Designing a minibinder against a Bacillaceae spore coat protein

How does a small helical protein grip a surface where oily and aromatic side chains lie among amides and acids? This site on a Bacillaceae spore coat protein mixes them across strands and loops, so a binder must cover nonpolar surface without stranding polar groups away from water. Nothing here is measured: every structure and outcome is computed.

Target sequence: MEEKNKKCIHDVLMTIPPNYPVNTIYLNGFPVKVWAFSNMDCEKCVAYFVNEEGQVVIFDIAKIDGISFGELEDDDFDDC

Starting binder, 73 residues: QSQFERYNRELFSDPELLLRQARRFLRRIVPKSRVDEVADRAWRIVRENKDYFEANIHNHALLFRLLKKAISQ

Each variant is made from, and compared with, the best design so far, called the parent sequence.

1. Does L63H hurt or help binding? It is predicted to hurt badly. The binder's Leu63, in helix 5, rests against target Asn19, and with histidine there the binder cannot be placed reliably. A polar ring probably suits this spot less well than leucine's hydrocarbon. Leucine stays.

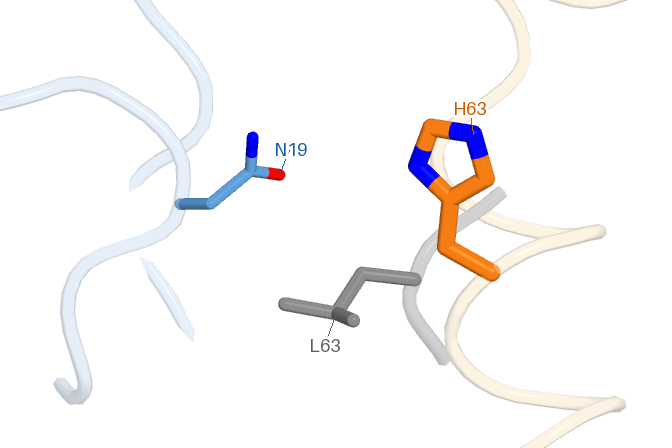
L63H beside target Asn19, laid onto the parent's pose, with the old side chain gray, the new one orange and target residues blue. Here and below, any dashes link polar atoms that lie close in one sampled model; the text counts only contacts that most of the models share.

2. Is F25L affinity-enhancing, affinity-reducing or neutral? Neutral, by prediction. In binder helix 2, Phe25 touches target Asn19, Tyr20, Pro21, Trp35 and Ala36. Leucine reaches only Pro21 and Trp35, and the binder's Asn8 and Gln21 lose hydrogen bonds to Asn19. The ring's broader reach seems dispensable, but the parent sequence stands.

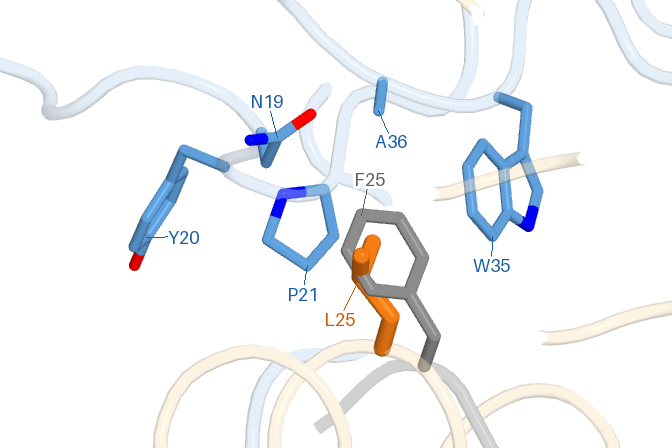
F25L among target Asn19, Tyr20, Pro21, Trp35 and Ala36.

3. Is it true that F25Y changes binding very little? No, predicted binding deteriorates sharply. Tyrosine adds only a hydroxyl to the ring lying against target Pro21 and Trp35, yet no dependable binding arrangement emerges. The hydroxyl may lack room or a hydrogen-bond partner. The mutation is dropped.

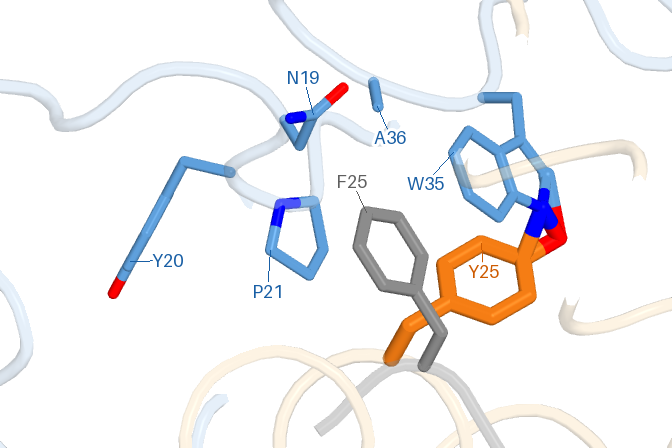
F25Y with target Asn19, Tyr20, Pro21, Trp35 and Ala36.

4. Does N8Q/R24V help or hurt? It helps in the prediction and becomes the parent sequence. In binder helix 1, Gln8 keeps asparagine's hydrogen bond to target Asn19. In helix 2, Val24 keeps arginine's contact with target Pro21 but gives up Tyr20, while binder Tyr7 gains target Pro17. This variant alone cannot divide the credit between its mutations.

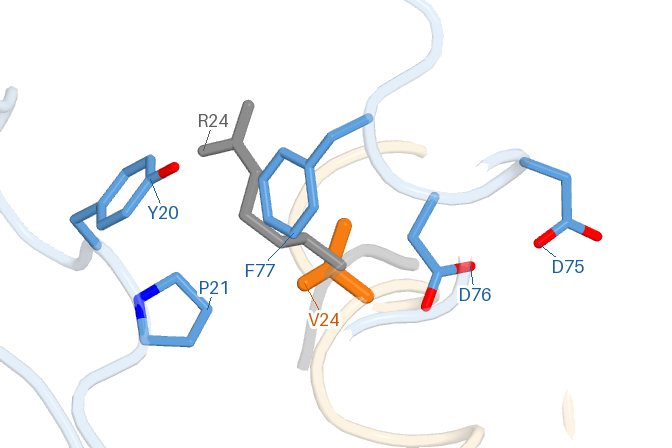
R24V near target Tyr20, Pro21, Asp75, Asp76 and Phe77.

5. Does V24L raise affinity, lower it or leave it alone? Computed affinity is about the same. The longer leucine touches target Tyr20 as well as Pro21. Binder Phe25 also reaches Tyr20, and binder Arg28 hydrogen-bonds to the backbone of target Phe69, but Tyr7 loses target Pro17. Added contacts need not mean a better design, and valine stays.

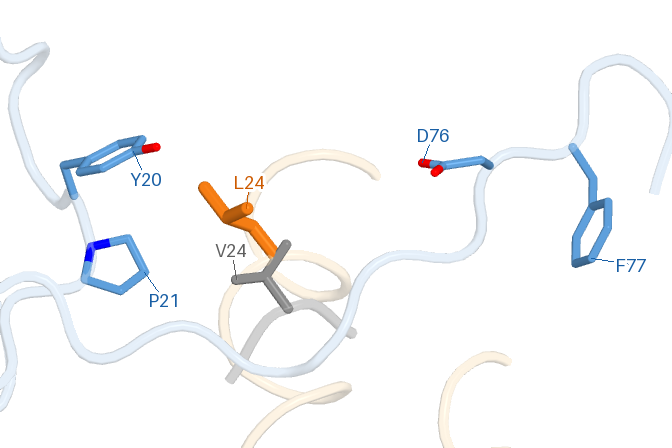
V24L near target Tyr20, Pro21, Asp76 and Phe77.

6. Is binding nearly unchanged by R27K? Yes, as modelled. Arg27, in binder helix 2, forms salt bridges with target Asp75 and Asp76, whereas lysine makes no lasting contact, and binder Tyr7 slips off target Pro17. Those bridges may be worth little in water, or keeping the positive charge may suffice. Arginine remains.

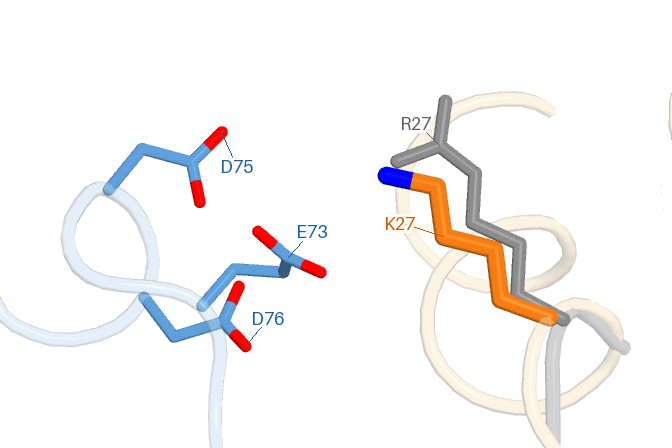
R27K with target Glu73, Asp75 and Asp76.

7. Is F64V a help or a hindrance? It is predicted to hinder binding. Phe64, in binder helix 5, spans target Trp35, Val50, Glu52, Glu53 and Gly54, while valine covers only Trp35 and Val50. A new contact between binder Lys68 and target Glu53 apparently cannot replace the broad ring, so phenylalanine is kept.

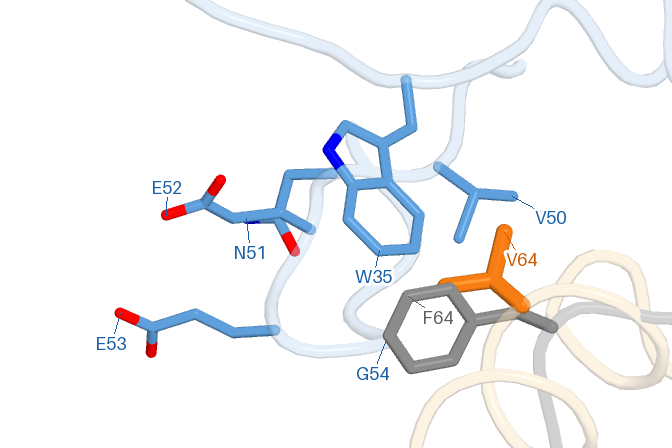
F64V against target Trp35 and the stretch from Val50 to Gly54.

8. Is H60S/F64P enhancing, reducing or neutral for affinity? Strongly reducing, by prediction. In the parent sequence, loop residue His60 hydrogen-bonds to target Ser38 and Asn39 and touches Tyr48 and Val56. The variant has no trustworthy placement and is discarded. Proline removes the binder's Phe64 ring and may distort helix 5, though the mutations' effects cannot be separated.

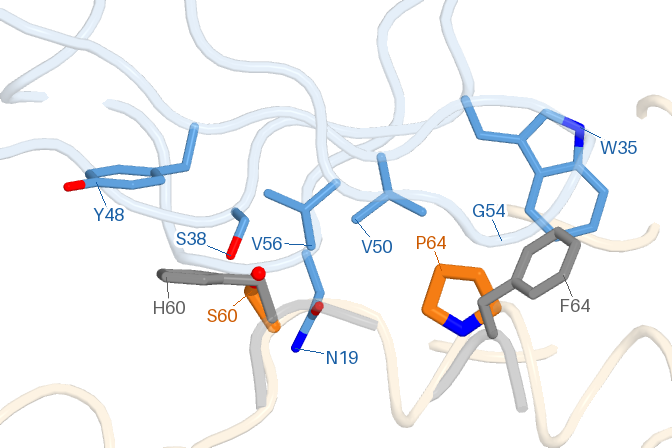
H60S/F64P with target residues including Trp35, Ser38, Tyr48, Val50 and Val56.

9. Is it true that H60P makes little difference? Yes, expected binding is about level. Proline keeps only the contact with target Val56, losing Tyr48 and the hydrogen bonds to Ser38 and Asn39. Perhaps those bonds barely repay the cost of displacing water, or a stiffer loop compensates. The parent sequence keeps histidine.

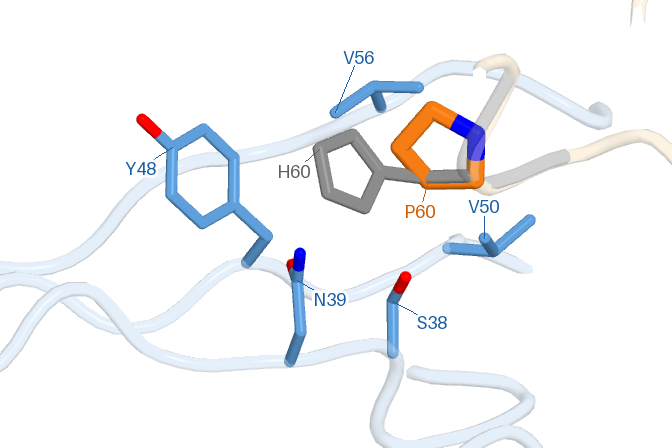
H60P near target Ser38, Asn39, Tyr48, Val50 and Val56.

10. Does F25V hurt or help? It greatly hurts predicted binding and is dropped. Valine retains target Pro21 and Trp35 but loses Asn19 and Ala36. Binder Arg28 gains target Pro21, and binder Tyr7 loses Pro17. Leucine at position 25 touches the same residues as valine without penalty, so these contacts do not explain the fall.

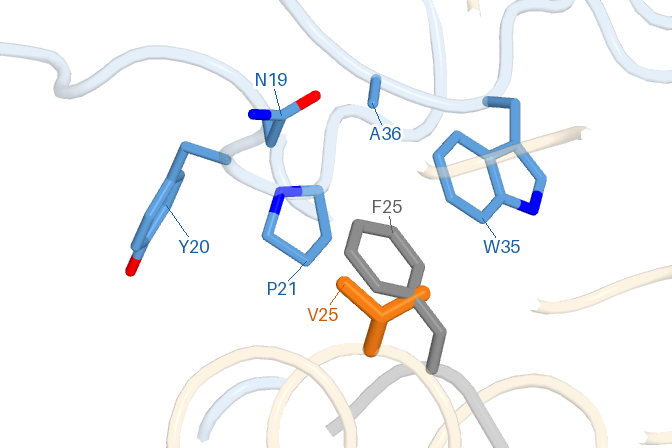
F25V among target Asn19, Tyr20, Pro21, Trp35 and Ala36.

11. Does F12Y leave binding much as it is? No, predicted binding improves, and the mutation joins the parent sequence. Neither phenylalanine nor tyrosine at this position in binder helix 1 touches the target consistently, so contacts offer no explanation. An effect on the binder's own fold is possible.

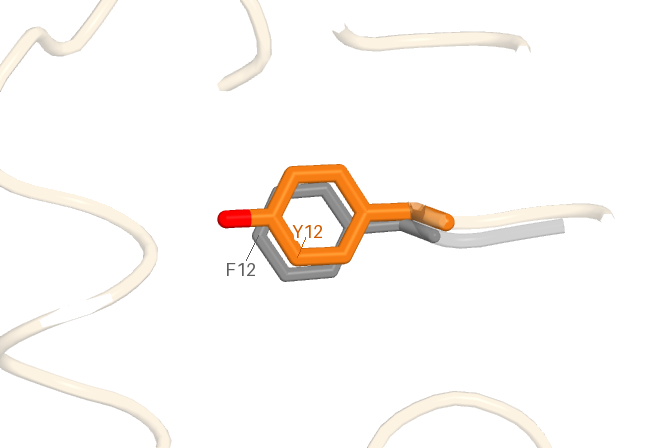
F12Y, with no target residue close enough to be drawn.

12. Does V24R enhance affinity, reduce it or do neither? It reduces computed affinity, so valine stays. Arginine adds target Tyr20 to the Pro21 contact. On the binder, Phe25 also gains Tyr20 and Arg28 bonds to target Phe69's backbone, while Gln21 stops resting against target Asn19. This reversal isolates valine's advantage over arginine, perhaps because a long, charged chain is costly to immobilize beside a nonpolar proline ring.

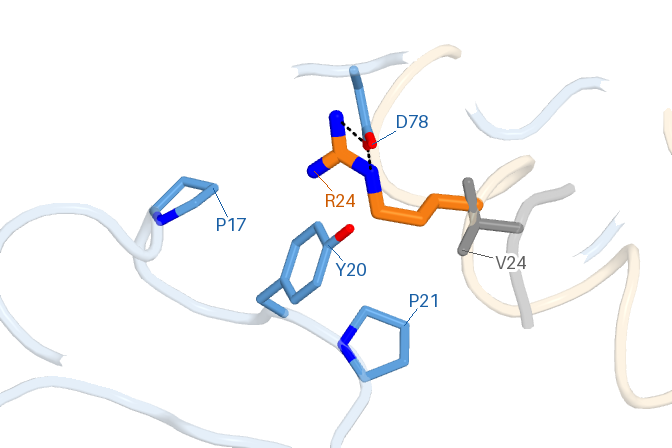
V24R near target Pro17, Tyr20, Pro21 and Asp78.

13. Is A61E helpful or harmful? Harmful, as modelled. The binder's loop residue Ala61 sits against target Val50. Glutamate instead touches target Gly54 and Gln55 and hydrogen-bonds to Val56's backbone, while binder Arg28 loses its bond to target Glu71's backbone. Trading a nonpolar contact for a negative charge near an acidic target plausibly outweighs the new bond. Alanine stays.

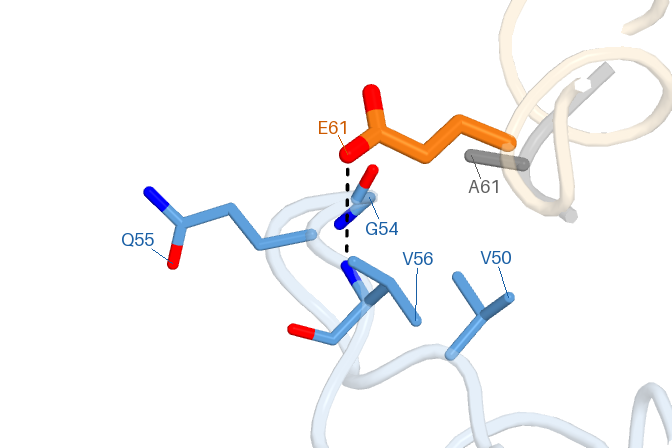
A61E beside target Val50, Gly54, Gln55 and Val56.

14. Is F64I affinity-enhancing, affinity-reducing or neutral? It is predicted to reduce affinity severely. Isoleucine keeps target Trp35, Glu52 and Gly54 but loses Val50 and Glu53, although binder Lys68 gains a hydrogen bond to Glu52's backbone. As with valine, hydrophobicity alone seems insufficient, and the flat ring's shape probably matters. Phenylalanine remains.

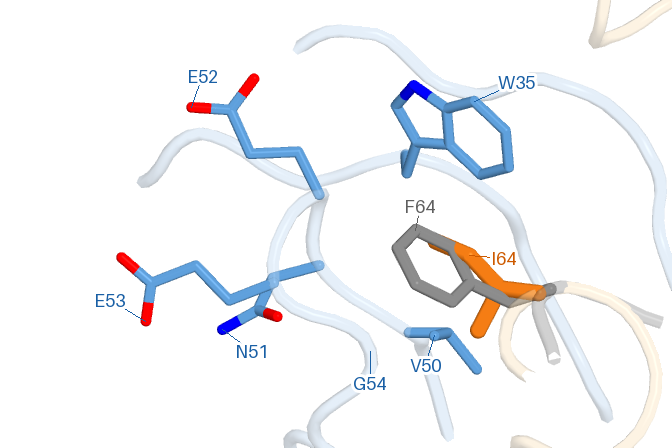
F64I against target Trp35 and the stretch from Val50 to Gly54.

15. Is it true that F25S hardly changes binding? No, modelled binding improves, and serine is carried forward. Of phenylalanine's contacts with target Pro21, Trp35 and Ala36, only Trp35 survives. However, the binder's loop residue Arg28 leaves target Glu71's backbone, hydrogen-bonds to the backbones of Val22 and Val34, and lies against Trp35. Serine may open space for arginine that leucine, valine and the aromatic rings do not, although those variants have different parent sequences.

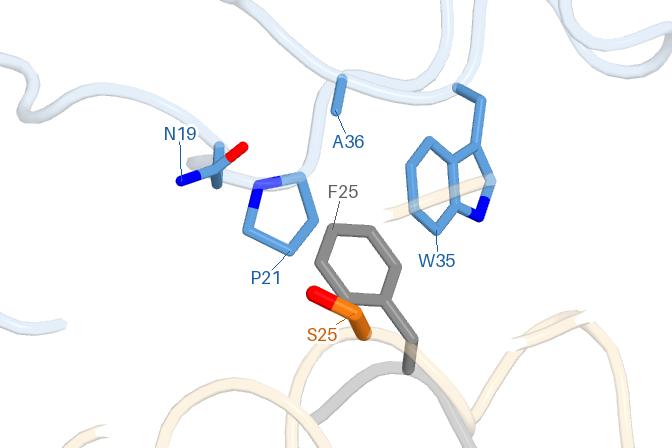
F25S with target Asn19, Pro21, Trp35 and Ala36.

16. Does Y7F/R27G help or hurt? It hurts heavily in the prediction and is discarded. In the parent sequence, Tyr7 in helix 1 covers target Pro17 and Pro18, and Arg27 only grazes target Glu71 and Glu73. The variant finds no convincing fit. Losing the hydroxyl, losing the charge or loosening helix 2 with glycine could each contribute.

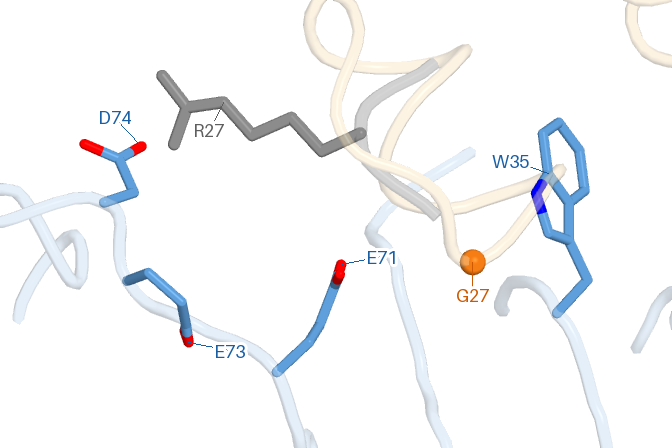
R27G, laid onto the parent's pose, near target Trp35, Glu71, Glu73 and Asp74.

17. Does V24I strengthen affinity, weaken it or leave it level? Expected affinity stays about level. Isoleucine meets target Pro21 just as valine does, and its extra carbon finds no new partner. The parent sequence keeps valine.

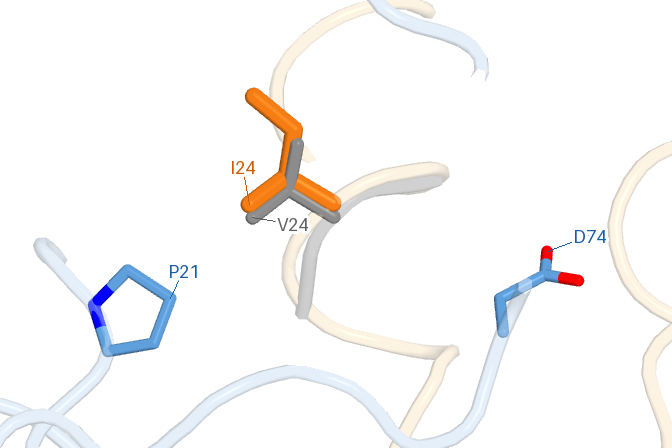
V24I near target Pro21 and Asp74.

The best design overall is variant 15, carrying N8Q/F12Y/R24V/F25S. It is predicted to bind far better than the start, with a confidently modelled interface.

Its sequence: QSQFERYQRELYSDPELLLRQARVSLRRIVPKSRVDEVADRAWRIVRENKDYFEANIHNHALLFRLLKKAISQ

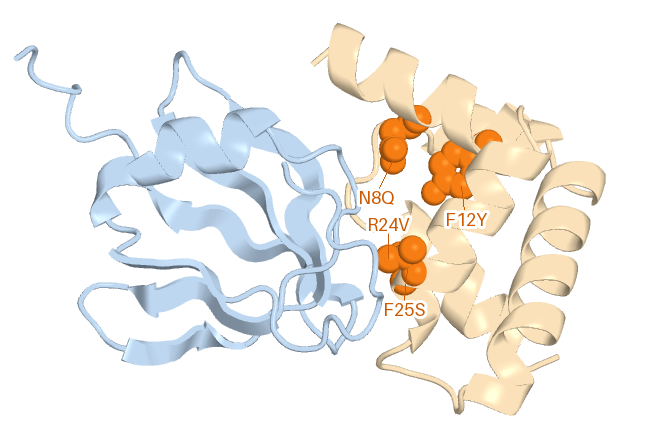
The whole final complex, with the target pale blue, the binder pale orange and side chains that differ from the start as orange spheres.

What does this target want from a binder? The predictions favor nonpolar cover for target Trp35 and Val50, supplied by the binder's Ala61, Leu63, Phe64 and Leu67, with an aromatic ring preferred at 64. Along the target loop from Pro17 to Pro21, binder Phe4 and Tyr7 lie against prolines, Gln8 and Gln21 hydrogen-bond to target Asn19, and valine, leucine or isoleucine serves at 24. Serine is favored at binder position 25, apparently letting Arg28 reach the target backbone and Trp35 while forming a salt bridge with target Glu52. Tyrosine is favored at 12 despite lacking a steady contact, and proline at 60 and lysine at 27 are tolerated.

And what should a binder avoid? The predictions disfavor histidine at 63, valine or isoleucine at 64, glutamate at 61, arginine at 24, tyrosine or valine at 25, and the pairs H60S/F64P and Y7F/R27G.